The target is bacterioferritin from Gammaproteobacteria.

Target sequence: MADPRIVGYLNRAVAHELSAVQQYLAQARLTAMWGMSDVSECLRRDAQEELDHADRFMTRMFHYGVAPNGSQLAPVRLGRSMAELLERNRELEMDAVRLYDEAAVYCRRVGAAADAELFESILEDELEHVREIDAQDAAVR

Starting binder: MTQEELFKKFKKSKKKALEELGKGEKEKAQKSLNIILDIALSFFMRHGNKEAFEKVKKVYKELDKKLKQ

Predicted complex (target, then binder):
């Protein structure tokens, strides 16, 4: 039957991705209020990417016959400036990087190749996001 | 938005920011500065135009310094 640790990782991943969706949508609204319409649009696209990640994790959970449960979204983290928003987003993305790396390592160790490949694929996306955030952070300094 | 449109918007927002700073209209000047920063990031993220990005960023930083004085 399903390895309960793998199902636990998948459920935590869904909660994290949905928390990211909420944060990026809130930031998109906030930056629009600041008059930063292009940044706002980019944040909305980022939210869609995180929603697609959540869908992929949920799809894997249903493969195991388990629905996401007990999930609560983390409070959104905002800021007073573009620099503070980027800092909050980097923290969020690094949380995902750590979780997905831990999950991928475990999945590989127990021979769950399909799950390991899923976490590794999304980890790669999150690492690219961190690089993009770092480039933008350098720009706003 | 095209690069030509971004340059037009930048010139308009810069002029507006300078007028607002000269009148002491701090909240309006901050809004105009936010637009200038958005334009800089658009050149960077959407167009990969590092030269335009640096030019607009330099203006943003100069005006931001004035706003905070």
């Amino acid at each position: 039957m399903a390895d309960p640790r793998i199902v636990g990782y998948l459920n935590r991943a869904v909660a994290h991705e949905l928390s990211a969706v909420q944060q990026y949508l809130a930031q998109a609204r906030l930056t629009a209020m600041w008059g930063m319409s292009d940044v706002s649009e980019c944040l909305r696209r980022d939210a869609q990417e995180e929603l697609d990640h959540a869908d992929r994790f949920m799809t894997r959970m249903f493969h195991y016959g388990v629905a996401p449960n007990g999930s609560q979204l983390a409070p959104v983290r905002l800021g007073r400036s573009m620099a503070e928003l980027l800092e909050r987003n980097r923290e969020l993305e690094m949380d995902a990087v750590r979780l997905y790396d831990e999950a991928a390592v475990y999945c590989r160790r127990v021979g769950a190749a399909a799950d390991a490949e899923l976490f590794e694929s999304i980890l790669e996306d999150e690492l690219e996001h961190v690089r993009e955030i770092d480039a933008q952070d350098a720009a706003v300094r | 938005m095209t690069q030509e449109e971004l340059f037009k918007k930048f010139k308009k927002s810069k002029k507006k920011a300078l007028e607002e700073l000269g009148k002491g209209e701090k909240e309006k000047a901050q809004k105009s500065l936010n637009i200038i920063l958005d334009i800089a990031l658009s050149f960077f993220m959407r167009h990969g135009n590092k030269e335009a990005f640096e030019k607009v960023k330099k203006v943003y930083k100069e005006l931001d310094k004035k706003l905070k004085q």

All structures and binding changes here are computed predictions, not measurements.

## Trial 1: D38T and L41I

Think of D38T with L41I as a large downgrade to predicted binding, so the starting binder remains the parent sequence. Both positions are in the binder's second helix. Its D38 hydrogen-bonds to the backbone of target S37, D38 and V39, while its L41 rests against target V39 and V140. The variant cannot be placed reliably on the target. Both new side chains branch close to the backbone, which can strain a helix, but either could be responsible.

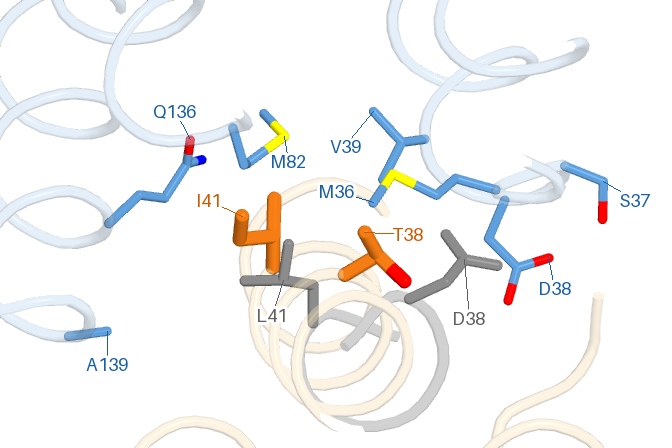
D38T and L41I near target M36, S37, D38 and V39, with old side chains gray, new ones orange and target residues blue. In every panel, a dashed line is a polar contact in that particular model; some don't hold up in repeat predictions, and the text doesn't count them.

## Trial 2: F44L

The F44L variant is predicted to bind more tightly than the parent sequence, and it takes over that role. In the second helix, F44 touches only target A135, whereas leucine reaches both A135 and Q136. A smaller, more flexible hydrophobic group probably fits this stretch of target helix better than a flat ring. The gain comes even though binder K61 stops lying against target R141.

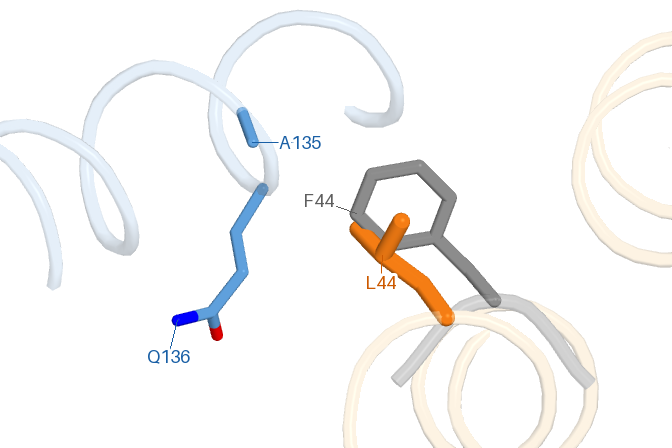
F44L beside target A135 and Q136.

## Trial 3: R46K

Against the parent sequence, R46K wins on predicted binding and is carried forward. Binder R46, in the second helix, forms salt bridges with target D38 and E41 but also sits near the positive charge of target R45. Lysine keeps the bridges, adds close contact with target D38 and C42, and no longer crowds R45. Its compact charged tip seems to serve the acidic patch with less repulsion.

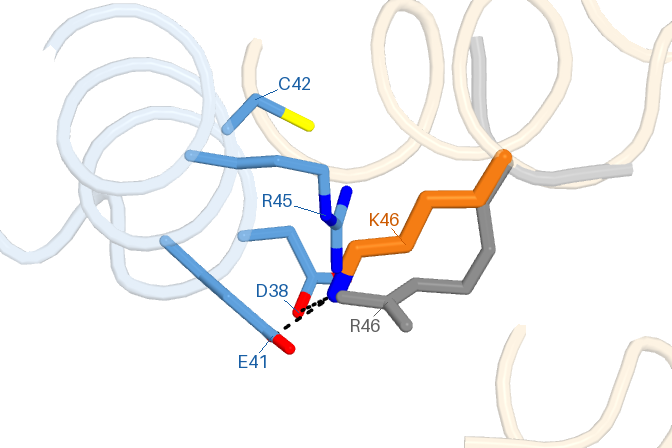
R46K among target D38, E41, C42 and R45.

## Trial 4: K46W

Think of K46W as a major step down in predicted binding, so lysine stays. Tryptophan lies against target D38, E41 and C42 and hydrogen-bonds to the backbone of D38, but it cannot form salt bridges. Binder N34 also loses some contact with target W34. Since arginine and lysine both pair with the acids here, positive charge appears to matter more than covering the surface.

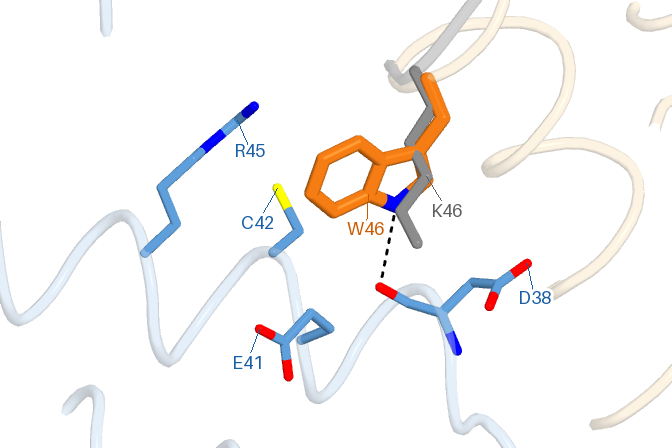
K46W with target D38, E41, C42 and R45.

## Trial 5: L37I and F53Y

With L37I and F53Y, the binder is predicted to hold the target far less tightly than the parent sequence, and neither is kept. L37, in the second helix, nestles against target M36, M82 and V140, and F53, in the third, covers target A139. The variant has no dependable binding position. Isoleucine reshapes one hydrophobic contact and tyrosine brings a hydroxyl to the other, but their effects cannot be separated.

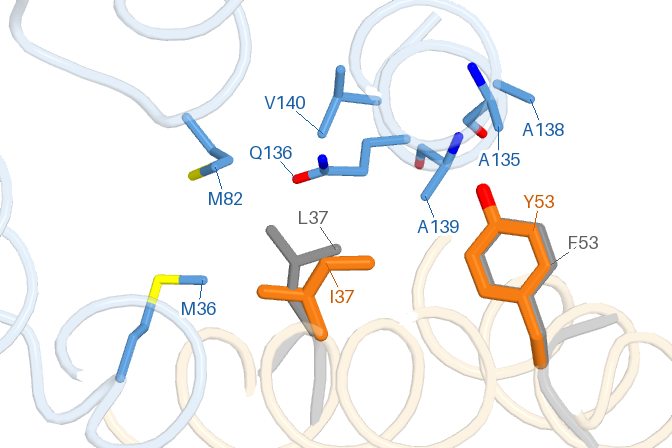
L37I and F53Y, laid onto the parent's pose, near target M36, M82, A139 and V140.

## Trial 6: D38N and K61M

Against the parent sequence, D38N with K61M loses on predicted binding and is dropped. Asparagine at binder position 38 replaces the like-charge approach to target D38 with a hydrogen bond. It keeps the backbone bonds to target D38 and V39 but loses the one to S37.

In the third helix, K61 hydrogen-bonds to the backbone of target A138 and R141 and leans on A139, while methionine only grazes A139 and R141. Lost backbone bonding at either site could explain the result.

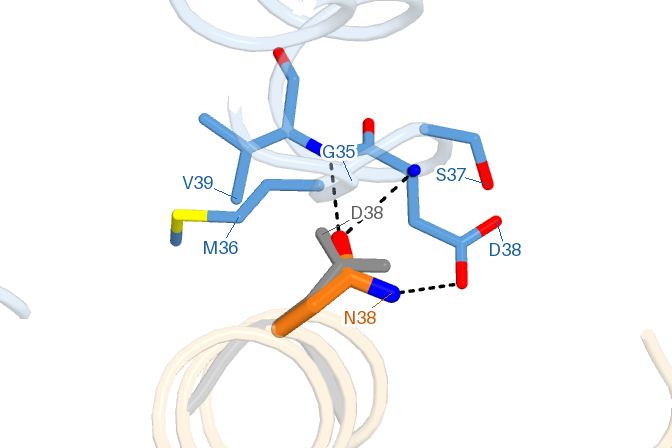
D38N beside target M36, S37, D38 and V39.

## Trial 7: F53M

Think of F53M as a neutral change for predicted binding, which leaves F53 in the parent sequence. Methionine covers target A139 just as phenylalanine does, so the aromatic ring seems dispensable. Elsewhere, binder K31 gains contact with target W34 and G35, and binder L41 with V140, while binder K61 lets go of A138 and A139. These shifts may roughly cancel.

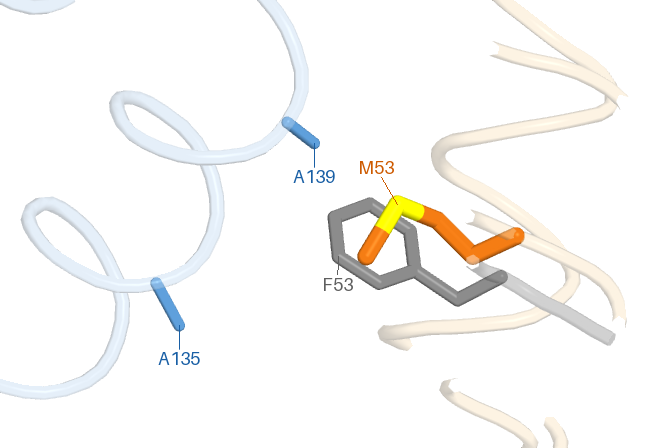
F53M near target A135 and A139.

## Trial 8: L41Y

The L41Y variant is predicted to bind far more weakly than the parent sequence, and it is discarded. In the parent, binder L41 sits among target V39, M82 and Q136. With tyrosine there, no reliable complex emerges. A long, rigid ring with a polar tip probably cannot fit the largely hydrophobic space that leucine fills.

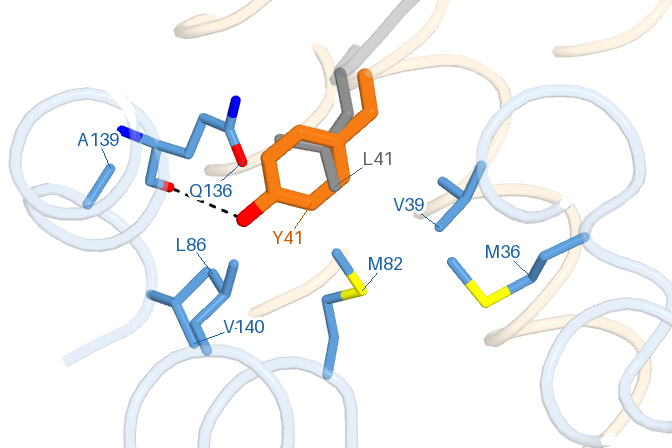
L41Y among target V39, M82, Q136 and V140.

## Trial 9: M45H

Against the parent sequence, M45H loses heavily on predicted binding, so methionine stays. From the second helix, M45 reaches target C42 and Q136, but histidine retains only Q136. Its neighbors suffer too: binder L41 loses target V39 and M82, and binder L44 loses A135. A stiffer, more polar ring seems to unsettle this whole hydrophobic face.

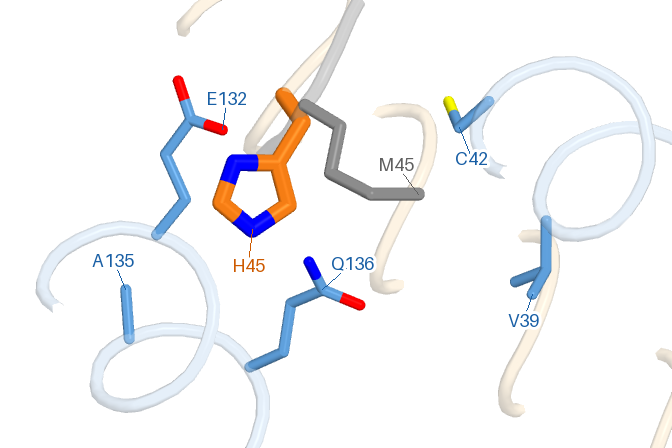
M45H near target V39, C42, A135 and Q136.

## Trial 10: L37M and S42N

Think of L37M with S42N as a downgrade to predicted binding, and the pair is not retained. Binder M37 still touches target M36 but misses M82 and V140. One helical turn or so along, N42 contacts and hydrogen-bonds to target D38 just as serine does.

Binder L41 also trades target V39, M82 and Q136 for V140, and binder K46 ends up near target R45. The lost hydrophobic contacts make L37M the likelier cause, although neither change is tested alone.

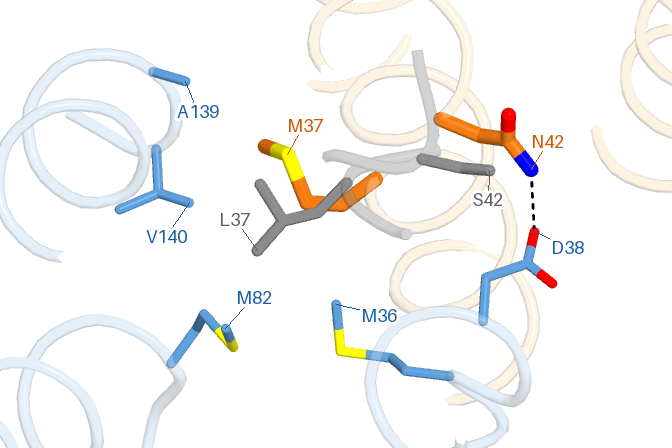
L37M and S42N with target M36, D38, M82 and V140.

## Trial 11: D38N and L41F

Combining D38N and L41F gives a binder predicted to be much weaker than the parent sequence, which stands. No trustworthy placement is found, so there are no new contacts to compare with the backbone bonds of binder D38 or the snug fit of L41. D38N still gave a modelled complex when paired with K61M, and tyrosine alone at position 41 did not. That casts suspicion on the aromatic ring without clearing the asparagine.

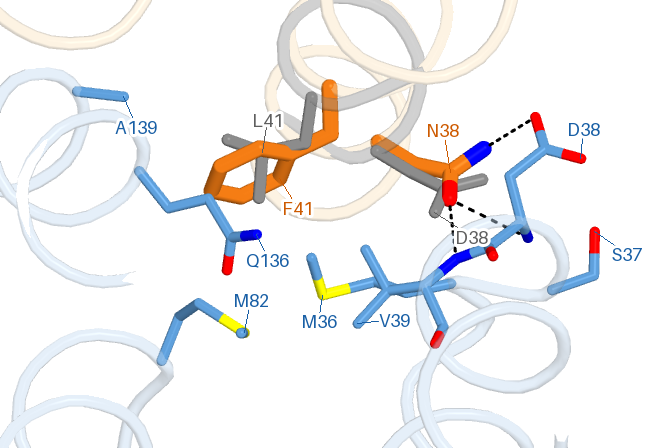
D38N and L41F near target S37, D38, V39, M82 and Q136.

## Trial 12: N34W

Against the parent sequence, N34W loses by a wide margin on predicted binding and is set aside. Binder N34, in the second helix, touches target W34 and M36 and hydrogen-bonds to the backbone of W34. The new tryptophan touches the same residues but lacks that bond. A small polar side chain that can reach the backbone apparently serves better here than extra hydrophobic bulk.

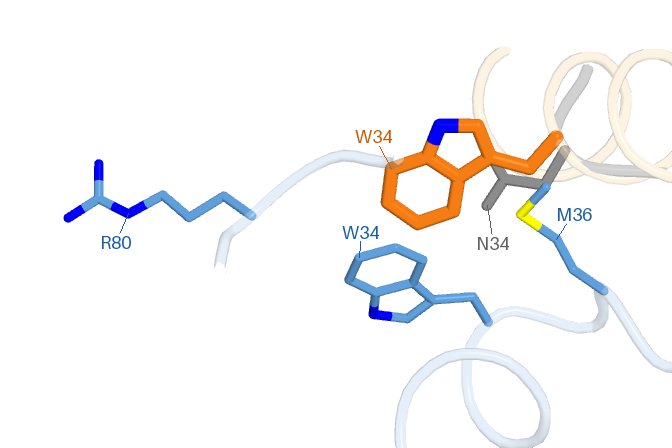
Binder N34W beside target W34, M36 and R80.

## Trial 13: D38S and F53L

Think of D38S with F53L as a steep drop in predicted binding, so neither carries forward. Binder S38 touches only target M36, giving up the backbone bonds to S37, D38 and V39. Binder N34 also loses target W34, and binder K46 loses its salt bridge to target D38, despite small gains elsewhere.

L53 still covers target A139, as the tolerated methionine did. The likelier problem is therefore a serine too short to do the aspartate's job, though this pair cannot prove it.

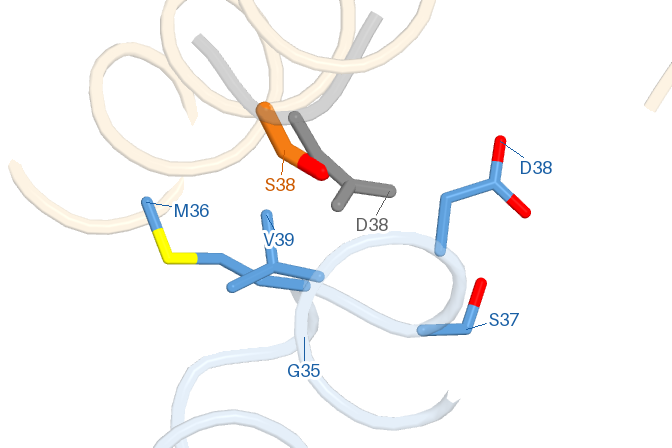
D38S near target M36, S37, D38 and V39.

## Trial 14: K66E

The K66E variant is predicted to bind about as tightly as the parent sequence, which keeps its lysine. Position 66 lies late in the binder's third helix, and neither residue makes lasting contact with the target. Reversing a charge this far from the interface seems to matter little.

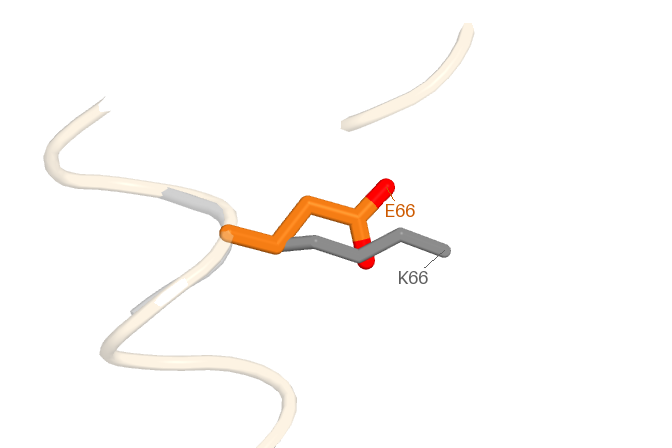
K66E, with no target residue close enough to draw.

## Trial 15: Q3K and K57A

Against the parent sequence, Q3K with K57A wins by a wide margin on predicted binding, and both enter the new parent. Position 3, in the first helix, has no steady contact with the target before or after. In the third helix, A57 touches target A139 as lysine did, and nearby binder F53 now also reaches target A138.

Trimming a long, charged side chain may let this helix settle against the target's alanines. Still, the modest contact change hardly explains so large a gain, and a contribution from Q3K cannot be excluded.

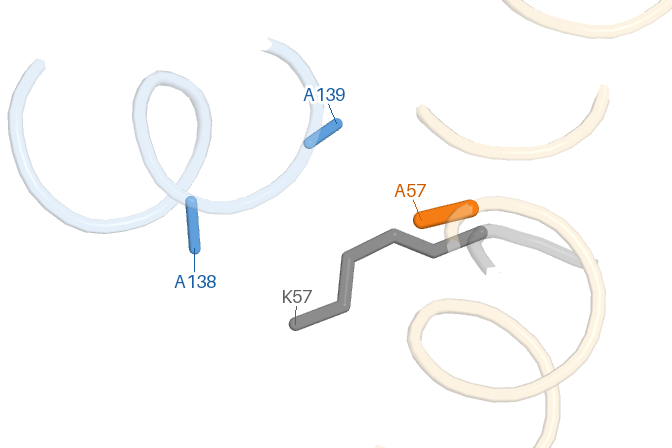
K57A beside target A138 and A139.

## Trial 16: D38V

Think of D38V as a severe downgrade to predicted binding, so aspartate remains. Valine cannot hydrogen-bond through its side chain, and the binder shifts so that V38 meets target W34, M36, V39 and M82. Binder N34 swaps its backbone bond from target W34 to M82, binder L37 loses M36, and binder M1 and K9 pick up contacts.

Target S37, D38 and V39 begin a helix, where exposed backbone NH groups welcome a carboxylate. This lone change suggests that binder D38 anchors the pose by capping that helix.

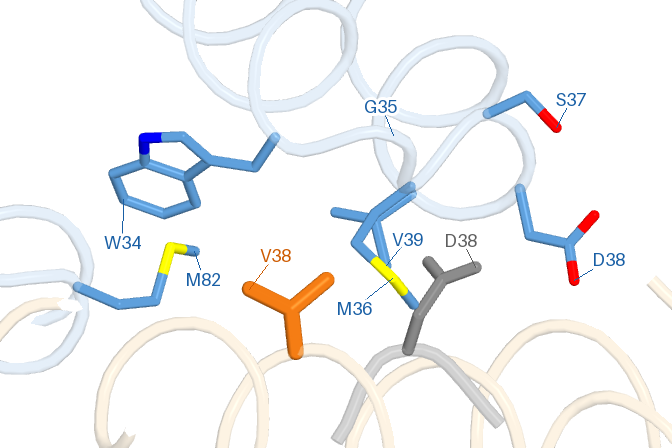
D38V among target W34, M36, V39 and M82.

## Trial 17: D38L

The D38L variant is predicted to bind far less tightly than the parent sequence and is also left behind. It yields no credible bound arrangement. Leucine branches at the same point as aspartate but offers nothing to the backbone of target S37, D38 and V39. Those hydrogen bonds seem well worth the cost of placing an acid near target D38.

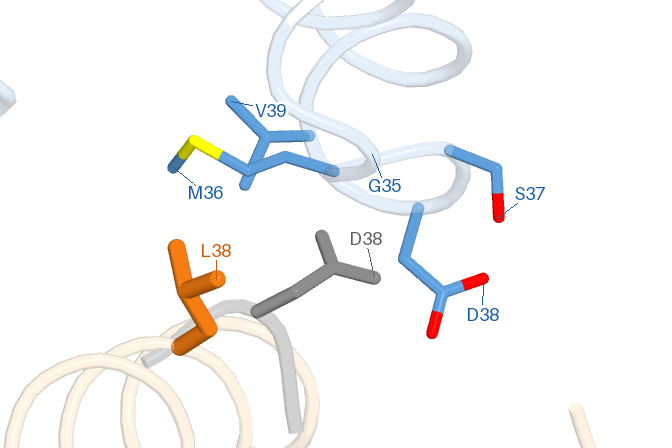
D38L beside target M36, S37, D38 and V39.

## Trial 18: K61W

Against the parent sequence, K61W loses badly on predicted binding, and lysine is retained. Binder K61 hydrogen-bonds to the backbone of target A138 and rests on A139. Tryptophan instead bonds to the backbone of A139 and lies against V140 and R141.

The contacts alone do not explain a drop this large. Lysine's positive charge may suit the exposed carbonyls at the end of the target's helix, something neither tryptophan nor the earlier methionine offers.

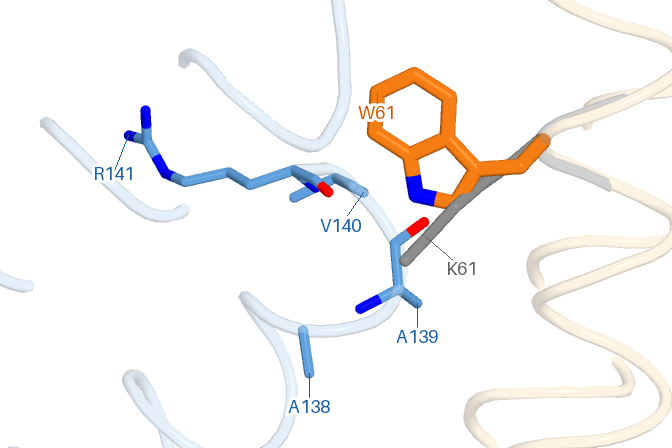
K61W with target A138, A139, V140 and R141.

## Trial 19: L37F and L44D

Think of L37F with L44D as a large setback for predicted binding, leaving the parent sequence unchanged. The variant cannot be docked with any certainty. Phenylalanine may crowd the site that L37 fills among target M36, M82 and V140, while aspartate puts a charge where L44 lies against target A135 and Q136. Either could be enough.

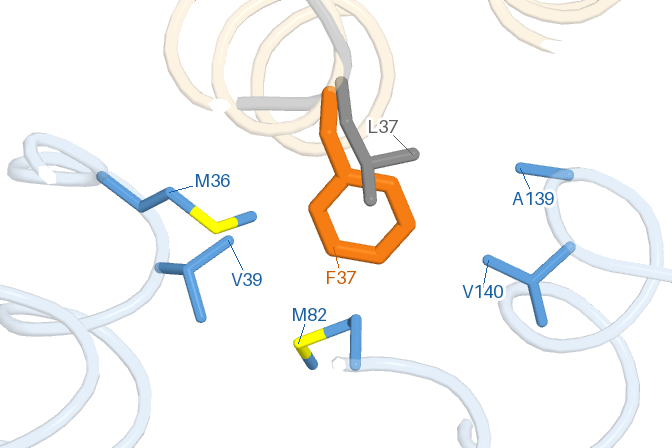
L37F, laid onto the parent's pose, near target M36, M82 and V140.

## The overall best design

The best design carries Q3K, F44L, R46K and K57A. It is predicted to bind far better than the starting binder, with a confidently modelled interface.

Final binder: MTKEELFKKFKKSKKKALEELGKGEKEKAQKSLNIILDIALSFLMKHGNKEAFEKVAKVYKELDKKLKQ

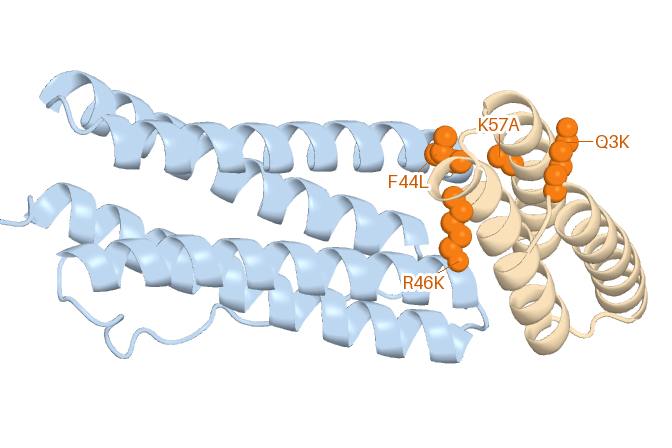
The whole final complex, with the target pale blue, the binder pale orange and side chains that differ from the start as orange spheres.

## What this target wants

The predictions favor polar anchors on the binder's second helix: D38 for the backbone of target S37, D38 and V39, and N34 for the backbone of target W34. Alongside them, S42 hydrogen-bonds to target D38, and position 46 prefers a positive charge for target D38 and E41, with lysine ahead of arginine.

The same helix does best with nonaromatic hydrophobic side chains: L37 against target M36, M82 and V140, L41 against V39, M82 and Q136, L44 against A135 and Q136, and M45 against V39, C42 and Q136. The case for L37 rests only on paired changes.

On the third helix, the predictions favor phenylalanine or methionine at 53 and probably alanine at 57, both facing target A139, plus K61 for the backbone of target A138. They argue against hydrophobic replacements for binder D38, tryptophan at 34, 46 or 61, aromatic rings at 41 and histidine at 45.